# Side-chain swaps in a nanobody against a Demequina thioredoxin family protein

Target sequence (possibly a single domain): MAPRVSLLVRAGCHLCADARALVEQECATADVDWREVDVDAHERLAERFGDEVPVVIVDQQVVGFWRIDPARLRAALQAGPGSVHA

Starting nanobody (numbered sequentially): QVKLQESGGGLVQPGGSLRLSCASSVPLFRLLFMGWYRQAPGKQRELVAGIASNGRTIYADSVKGRFTISRDDAKNTVFLQMNSLTTEDTAVYYCNALRLTATGAEDYWGQGTQVTVSS

Here is the predicted structure of the unmutated complex.
Amino acid sequence: MAPRVSLLVRAGCHLCADARALVEQECATADVDWREVDVDAHERLAERFGDEVPVVIVDQQVVGFWRIDPARLRAALQAGPGSVHA
Amino acid sequence: QVKLQESGGGLVQPGGSLRLSCASSVPLFRLLFMGWYRQAPGKQRELVAGIASNGRTIYADSVKGRFTISRDDAKNTVFLQMNSLTTEDTAVYYCNALRLTATGAEDYWGQGTQVTVSS
């Protein structure tokens, strides 16, 4: 199973360092595992996300791209894994 | 076993419309990143449209404004509405489902449905 949080990145990505720092800080605070994914390691990821890196995905849902909103990331972490019910 | 099954292809005149459907038996459909790709004879397969689990969409520049991707999570189905078709849209259209895994990603392909735009 994937960690709850994936940060999608690409070589030469100017915004990725800021996104990485944010994800690391917010995941540590929430006690949630995360990982970094190079979009160029999988052809579909490069096609679907390559122009939007950095992309933060929580529980298989895109939470943000480029400049990530910390409040939106925190809300997604608090919502719990794998479920979006009304 | 076939995990994704496309339907709705066929022959249509330029300017016409078609709606493609893709039924999925891949588990946890609501968490999948769904997409449509196409491949014309002698050309590379290309992404046409994608839709994330949260409804966020992307489109190839060549189809923006003419094609609409949508999903119905209750029916485990993704759709592609294709309007204002031209002969350049002639291709086999493939449904793709993508999920993130512990080591990267995995994806599934349908068998494809032929769309032919010809007068």

All structures and outcomes here come from computed predictions, not from measurements.

## F33R, A52Y, L100Y and D107Q

Modeling suggested that this mutant lost much affinity relative to the template, the best design so far. No reliable pose emerged. In the template, Phe33 and Leu100 covered the target's hydrophobic Phe49, Leu45 and Ile57, Asp107 formed a salt bridge with target Arg44, and Ala52 grazed target Arg48. Disturbing greasy and charged contacts together may have been too much.

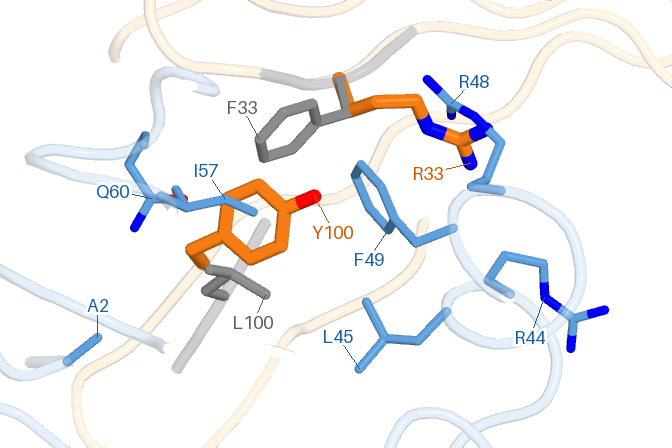
L100Y and F33R overlaid on the template's pose near target Leu45, Phe49 and Ile57, with old side chains gray, new ones orange and target residues blue. Each close-up shows one of several predicted models, with close polar atoms joined by dashes; the text counts only contacts that most of the models share.

## I51E, L98I, L100M and T101S

Relative to the template, this mutant was a roughly equivalent predicted binder and was not kept. Ile98 still lay against target Arg44. Met100 traded target Ile57 for Val37 but held Leu45, while Glu51 made no lasting contact. Positions 100 and 101 kept their backbone hydrogen bonds to target Gln60 and Arg35, as conservative swaps often allow.

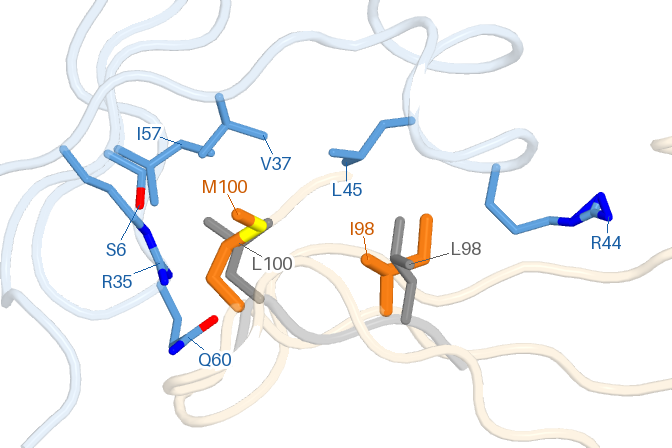
L100M and L98I beside target Val37, Arg44, Leu45 and Ile57.

## F29S, R30S and E106K

This mutant may well bind far less tightly than the template, and its pose was uncertain. In CDR1, Phe29 and Arg30 had made no stable target contact, and CDR3's Glu106 only brushed target His42. The contacts did not explain the drop.

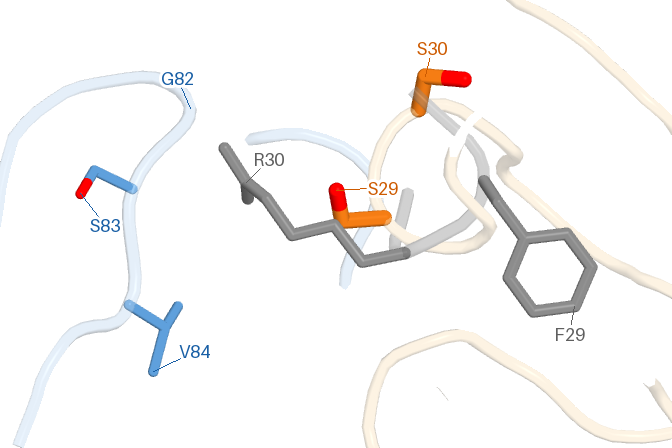
F29S and R30S overlaid on the template's pose near target Gly82, Ser83 and Val84.

## L31T, R56S, L98V and A102V

The computed comparison put this mutant below the template. Thr31 and Val98 preserved contacts with target Gln60 and Arg44, and Val102 added packing on target Met1 and Ala2. Short Ser56, however, lost the arginine's salt bridge to target Glu52 and its contact with Phe65, a plausible source of the decline.

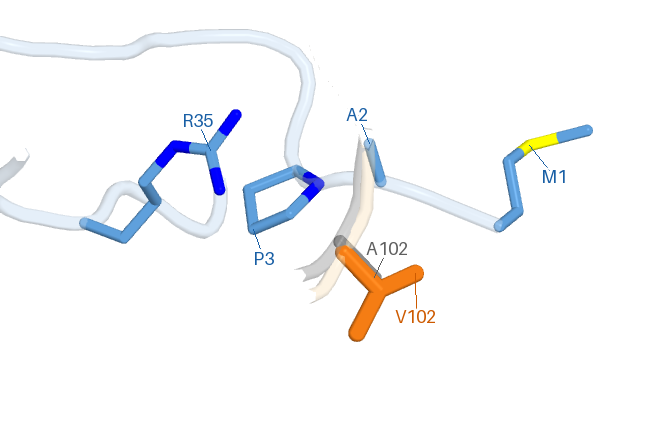
A102V beside target Met1, Ala2 and Arg35.

## G50D, A52W and A102K

With these swaps in place, the binder about matched the template in predicted affinity, so the template stayed. Gly50 and Ala52 in CDR2 had only skimmed target Arg48. Asp50 now formed a salt bridge with it, Trp52 reached target Phe49 and Glu52, and Lys102 met target Met1. The cost of desolvating new charges may have offset these additions.

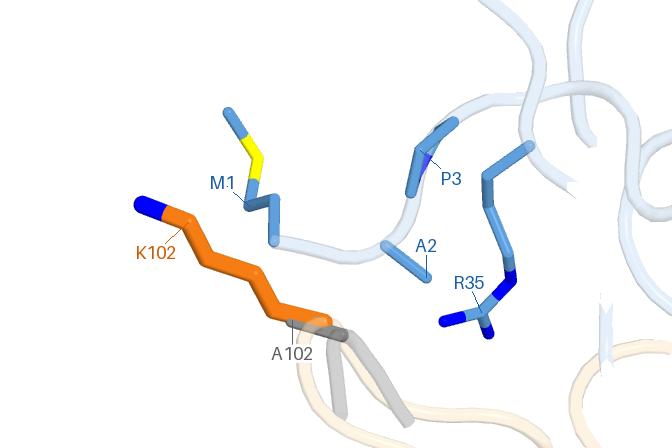
A102K beside target Met1, Pro3 and Arg35.

## L31M, F33Y, T101A and D107V

Predicted binding went down sharply, and no dependable pose was found. Leu31 and Phe33 had rested on target Gln60, and Thr101 had bonded to target Arg35 through its backbone. Valine could not reproduce Asp107's salt bridge to target Arg44, although that swap was not tested separately.

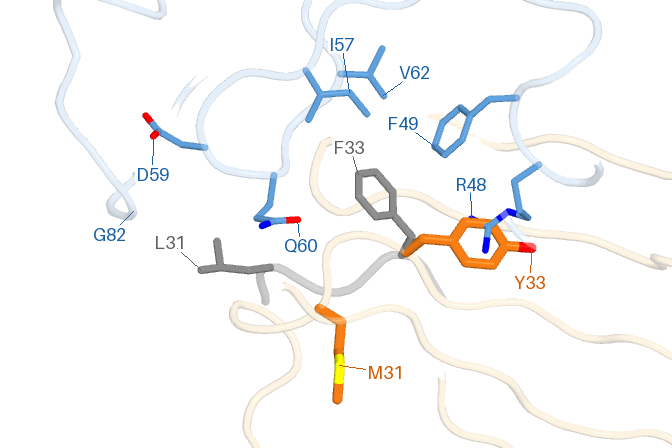
F33Y and L31M overlaid on the template's pose near target Phe49, Ile57 and Gln60.

## A52Q and A105N

Modeling suggested a large loss of affinity, with no convincing placement. Ala105 in CDR3 had nestled against target His42 and Leu45, with a backbone hydrogen bond to His42. A larger, polar asparagine may have fitted poorly there, though glutamine at 52, near target Arg48, could also have contributed.

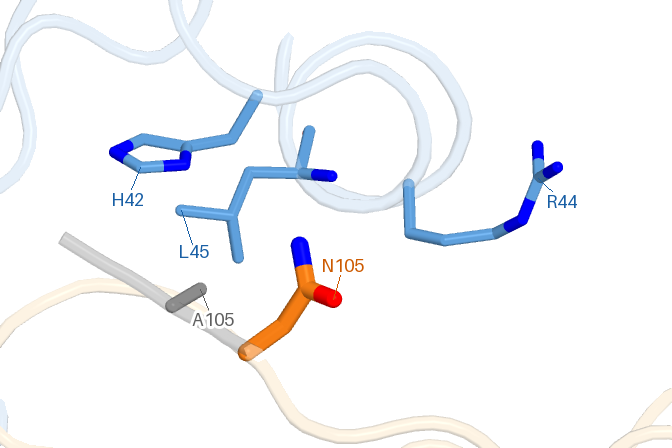
A105N beside target His42, Arg44 and Leu45.

## S53D and G104S

These swaps made a poorer predicted binder than the template. Ser53 had hydrogen-bonded to the backbone of target Gln60, whereas Asp53 bonded to that of Val62 and leaned on Gln61. Ser104 lost the glycine's backbone bond to target Arg35, perhaps because this stretch of CDR3 needed glycine's conformational freedom.

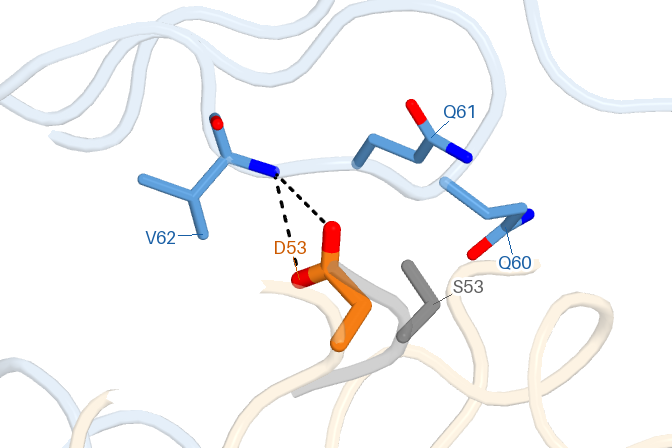
S53D beside target Gln60, Gln61 and Val62.

## G35A, L98I and L100D

This mutant may well bind much more weakly than the template, and its pose was unresolved. Gly35 had only grazed target Arg48, and Ile98 had appeared in a neutral mutant. The likeliest problem was Asp100, which put a charge where leucine had covered the target's nonpolar Leu45 and Ile57.

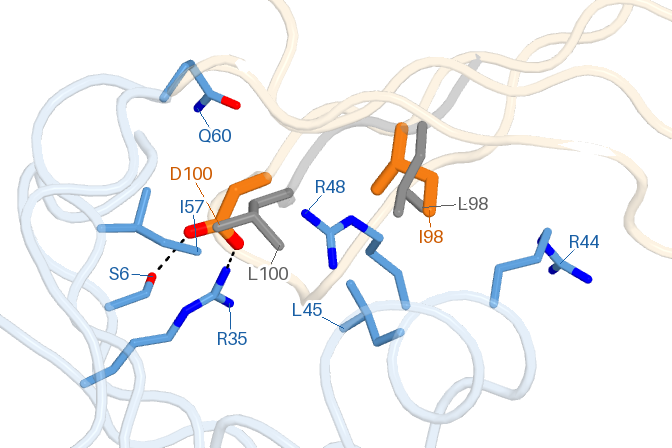
L100D and L98I beside target Arg44, Leu45 and Ile57.

## F33N, N54M and N96G

The prediction for this mutant came out far below the template, with no trustworthy pose. F33N removed the ring lying on target Phe49 and Ile57, N54M replaced a hydrogen-bond partner of target Val62's backbone, and N96G deleted a side chain near target Arg44. Their individual costs could not be separated.

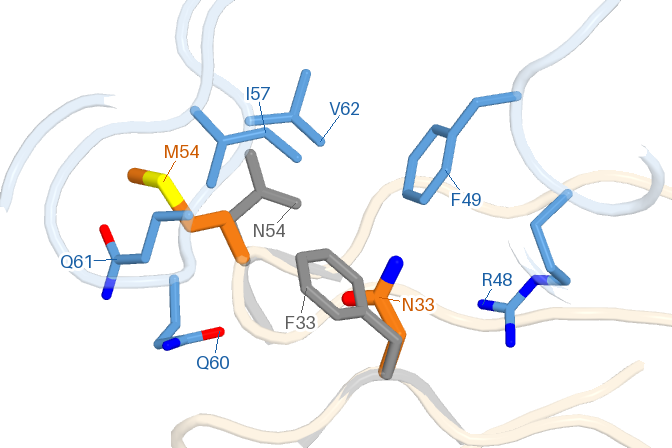
F33N and N54M overlaid on the template's pose near target Phe49, Ile57 and Val62.

## F29S, I58N and N96L

Carrying these swaps, the binder was predicted to outperform the template, and it became the new one. Ser29 made a backbone hydrogen bond to target Gln61, where phenylalanine had no steady partner. Asn58 retained isoleucine's packing on target Arg48 and added a hydrogen bond. Leu96 settled against target Arg44, which asparagine had hardly reached. Arginine offers both a polar tip and a greasy stem, which may explain why these opposite changes suited it.

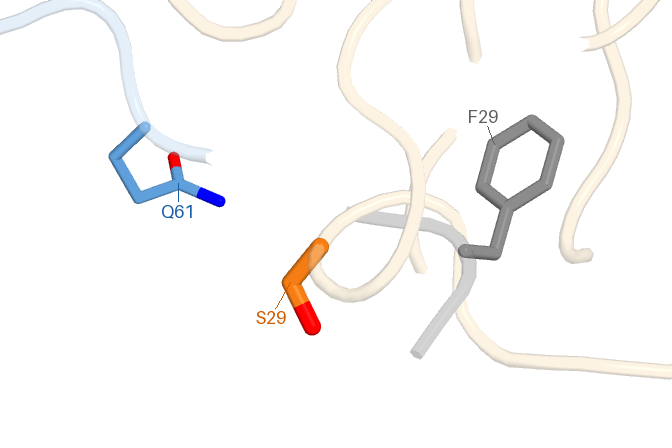
F29S beside target Gln61, with the earlier binder overlaid on the mutant's pose.

## L96V and G104R

Computed binding fell steeply. The shorter Val96 no longer lay against target Arg44, and Arg104, like serine before it, gave up the backbone bond to target Arg35. Binder Leu98 also left target Arg44 and Leu45, and Tyr37 replaced Asn58 in bonding to target Arg48, suggesting a wider shift.

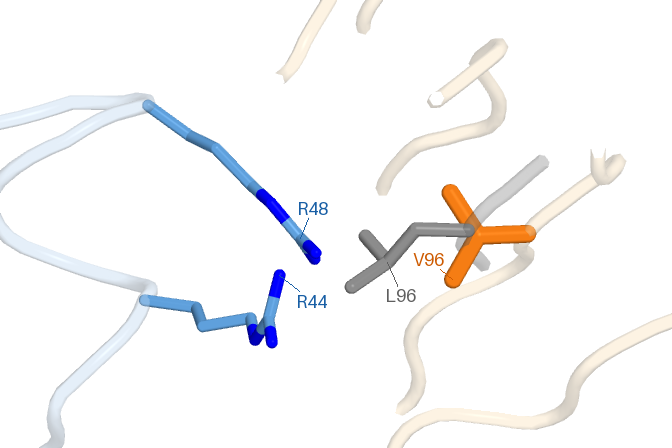
L96V near target Arg44 and Arg48.

## L31I and A52V

Modeling suggested that this mutant gained affinity, and it took over as the template. Ile31, like the leucine it replaced, made only glancing contact with target Gln60. Val52 kept alanine's contact with target Phe49 and extended it to Arg48. Modest nonpolar growth plausibly filled space there, although neither swap was isolated.

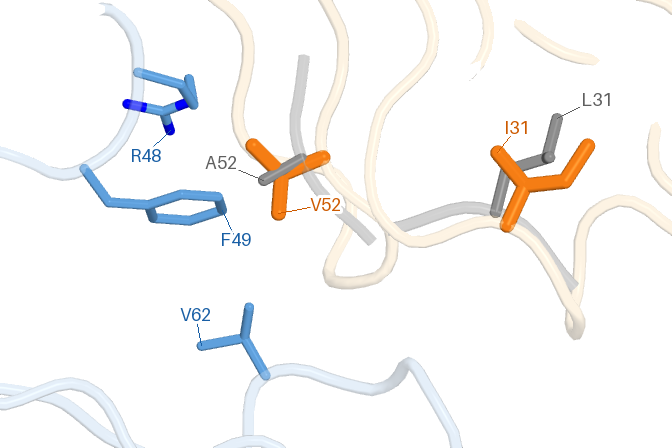
A52V and L31I near target Arg48, Phe49 and Val62.

## I31R and L100I

Against the template, this was a far poorer predicted binder, lacking a credible pose. Ile31 had been peripheral, whereas Leu100 sat on target Leu45 and Ile57 and bonded to Gln60 through its backbone. Isoleucine's branch next to the backbone may have spoiled that fit, but the new charge at 31 could also have mattered.

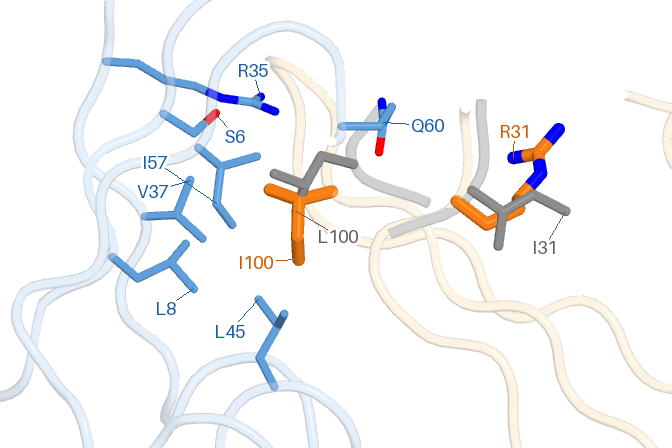
L100I and I31R overlaid on the template's pose near target Leu45, Ile57 and Gln60.

## R56Y and L100F

This mutant may well bind far less tightly than the template. Phe100 kept leucine's contacts and spread onto target Ser6, Leu8 and Val37. Yet Tyr56 lost the salt bridge to target Glu52, and binder Gly104 lost its bond to target Arg35. The broader packing apparently did not repay those polar losses.

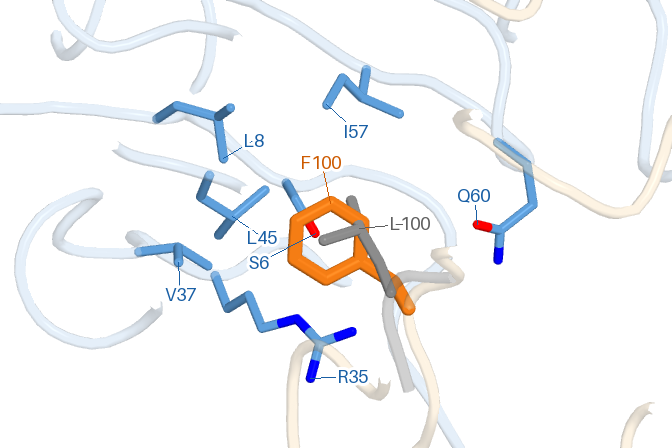
L100F among target Ser6, Leu8, Val37, Leu45 and Ile57.

## R30S, F33Y, N54D and A102T

The computed comparison favored this mutant, which became the template. Its contacts were essentially unchanged and did not explain the gain: Ser30 brushed target Gln60, Tyr33 lay on target Arg48, Asp54 on target Val62, and Thr102 on target Met1 and Ala2. R30S and F33Y had each appeared in much weaker predicted binders, so their effects probably depended on the surrounding sequence.

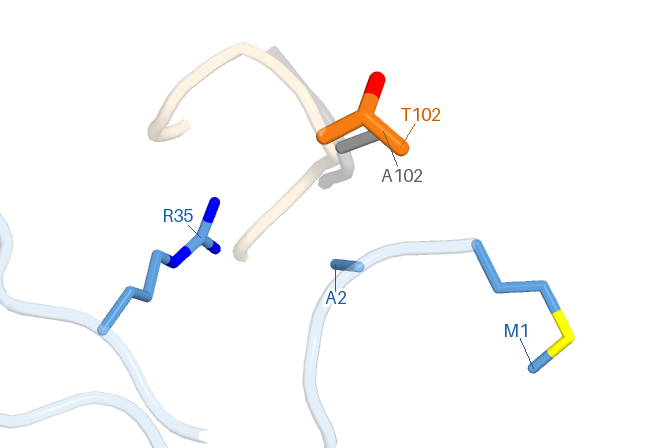
A102T beside target Met1, Ala2 and Arg35.

## I31V and L32R

With these swaps, the binder fell far short of the template in predicted affinity and had no well-defined pose. Ile31 had scarcely met target Gln60, but Leu32 had covered target Phe49 and Ile57. Placing arginine's charge on that hydrophobic patch was the more likely cause.

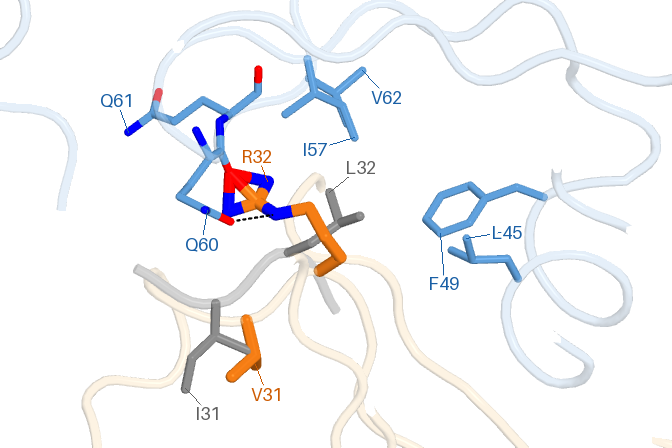
L32R and I31V near target Phe49, Ile57 and Gln60.

## What the target wanted

The best design carried F29S, R30S, L31I, F33Y, A52V, N54D, I58N, N96L and A102T. It had a confidently modeled interface and far better predicted binding than the start.

Final sequence: QVKLQESGGGLVQPGGSLRLSCASSVPLSSILYMGWYRQAPGKQRELVAGIVSDGRTNYADSVKGRFTISRDDAKNTVFLQMNSLTTEDTAVYYCLALRLTTTGAEDYWGQGTQVTVSS

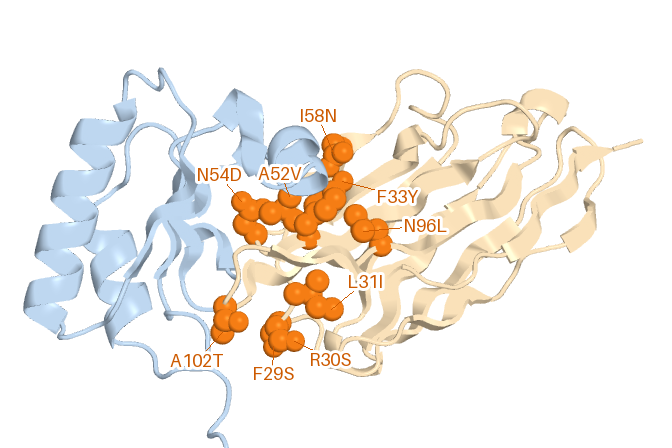
The final complex, with the target pale blue, the binder pale orange and side chains that differ from the start as orange spheres.

The predictions favored nonpolar side chains over the target's Leu45, Phe49 and Ile57, supplied by binder Leu32, Val52, Leu98, Leu100 and Ala105. Methionine was tolerated at 100, but mutants with aromatic, acidic or beta-branched residues there fared badly.

Around that patch, they favored pairing the target's arginines with both packing and polar partners: Leu96, Leu98 and Asp107 for Arg44, and Tyr33 and Asn58 for Arg48. Binder Arg56 supplied the positive charge for target Glu52 and Tyr37 bonded to target Glu47. Ser29 and Ser53 held the target's Gln60–Val62 stretch, while the backbone of Thr101 and Gly104 held target Arg35.

Because swaps always came in groups, single-residue lessons remained inferences. On balance, the predictions argued against charges at 32 or 100, any side chain at 104, and giving up the salt bridges from 56 and 107.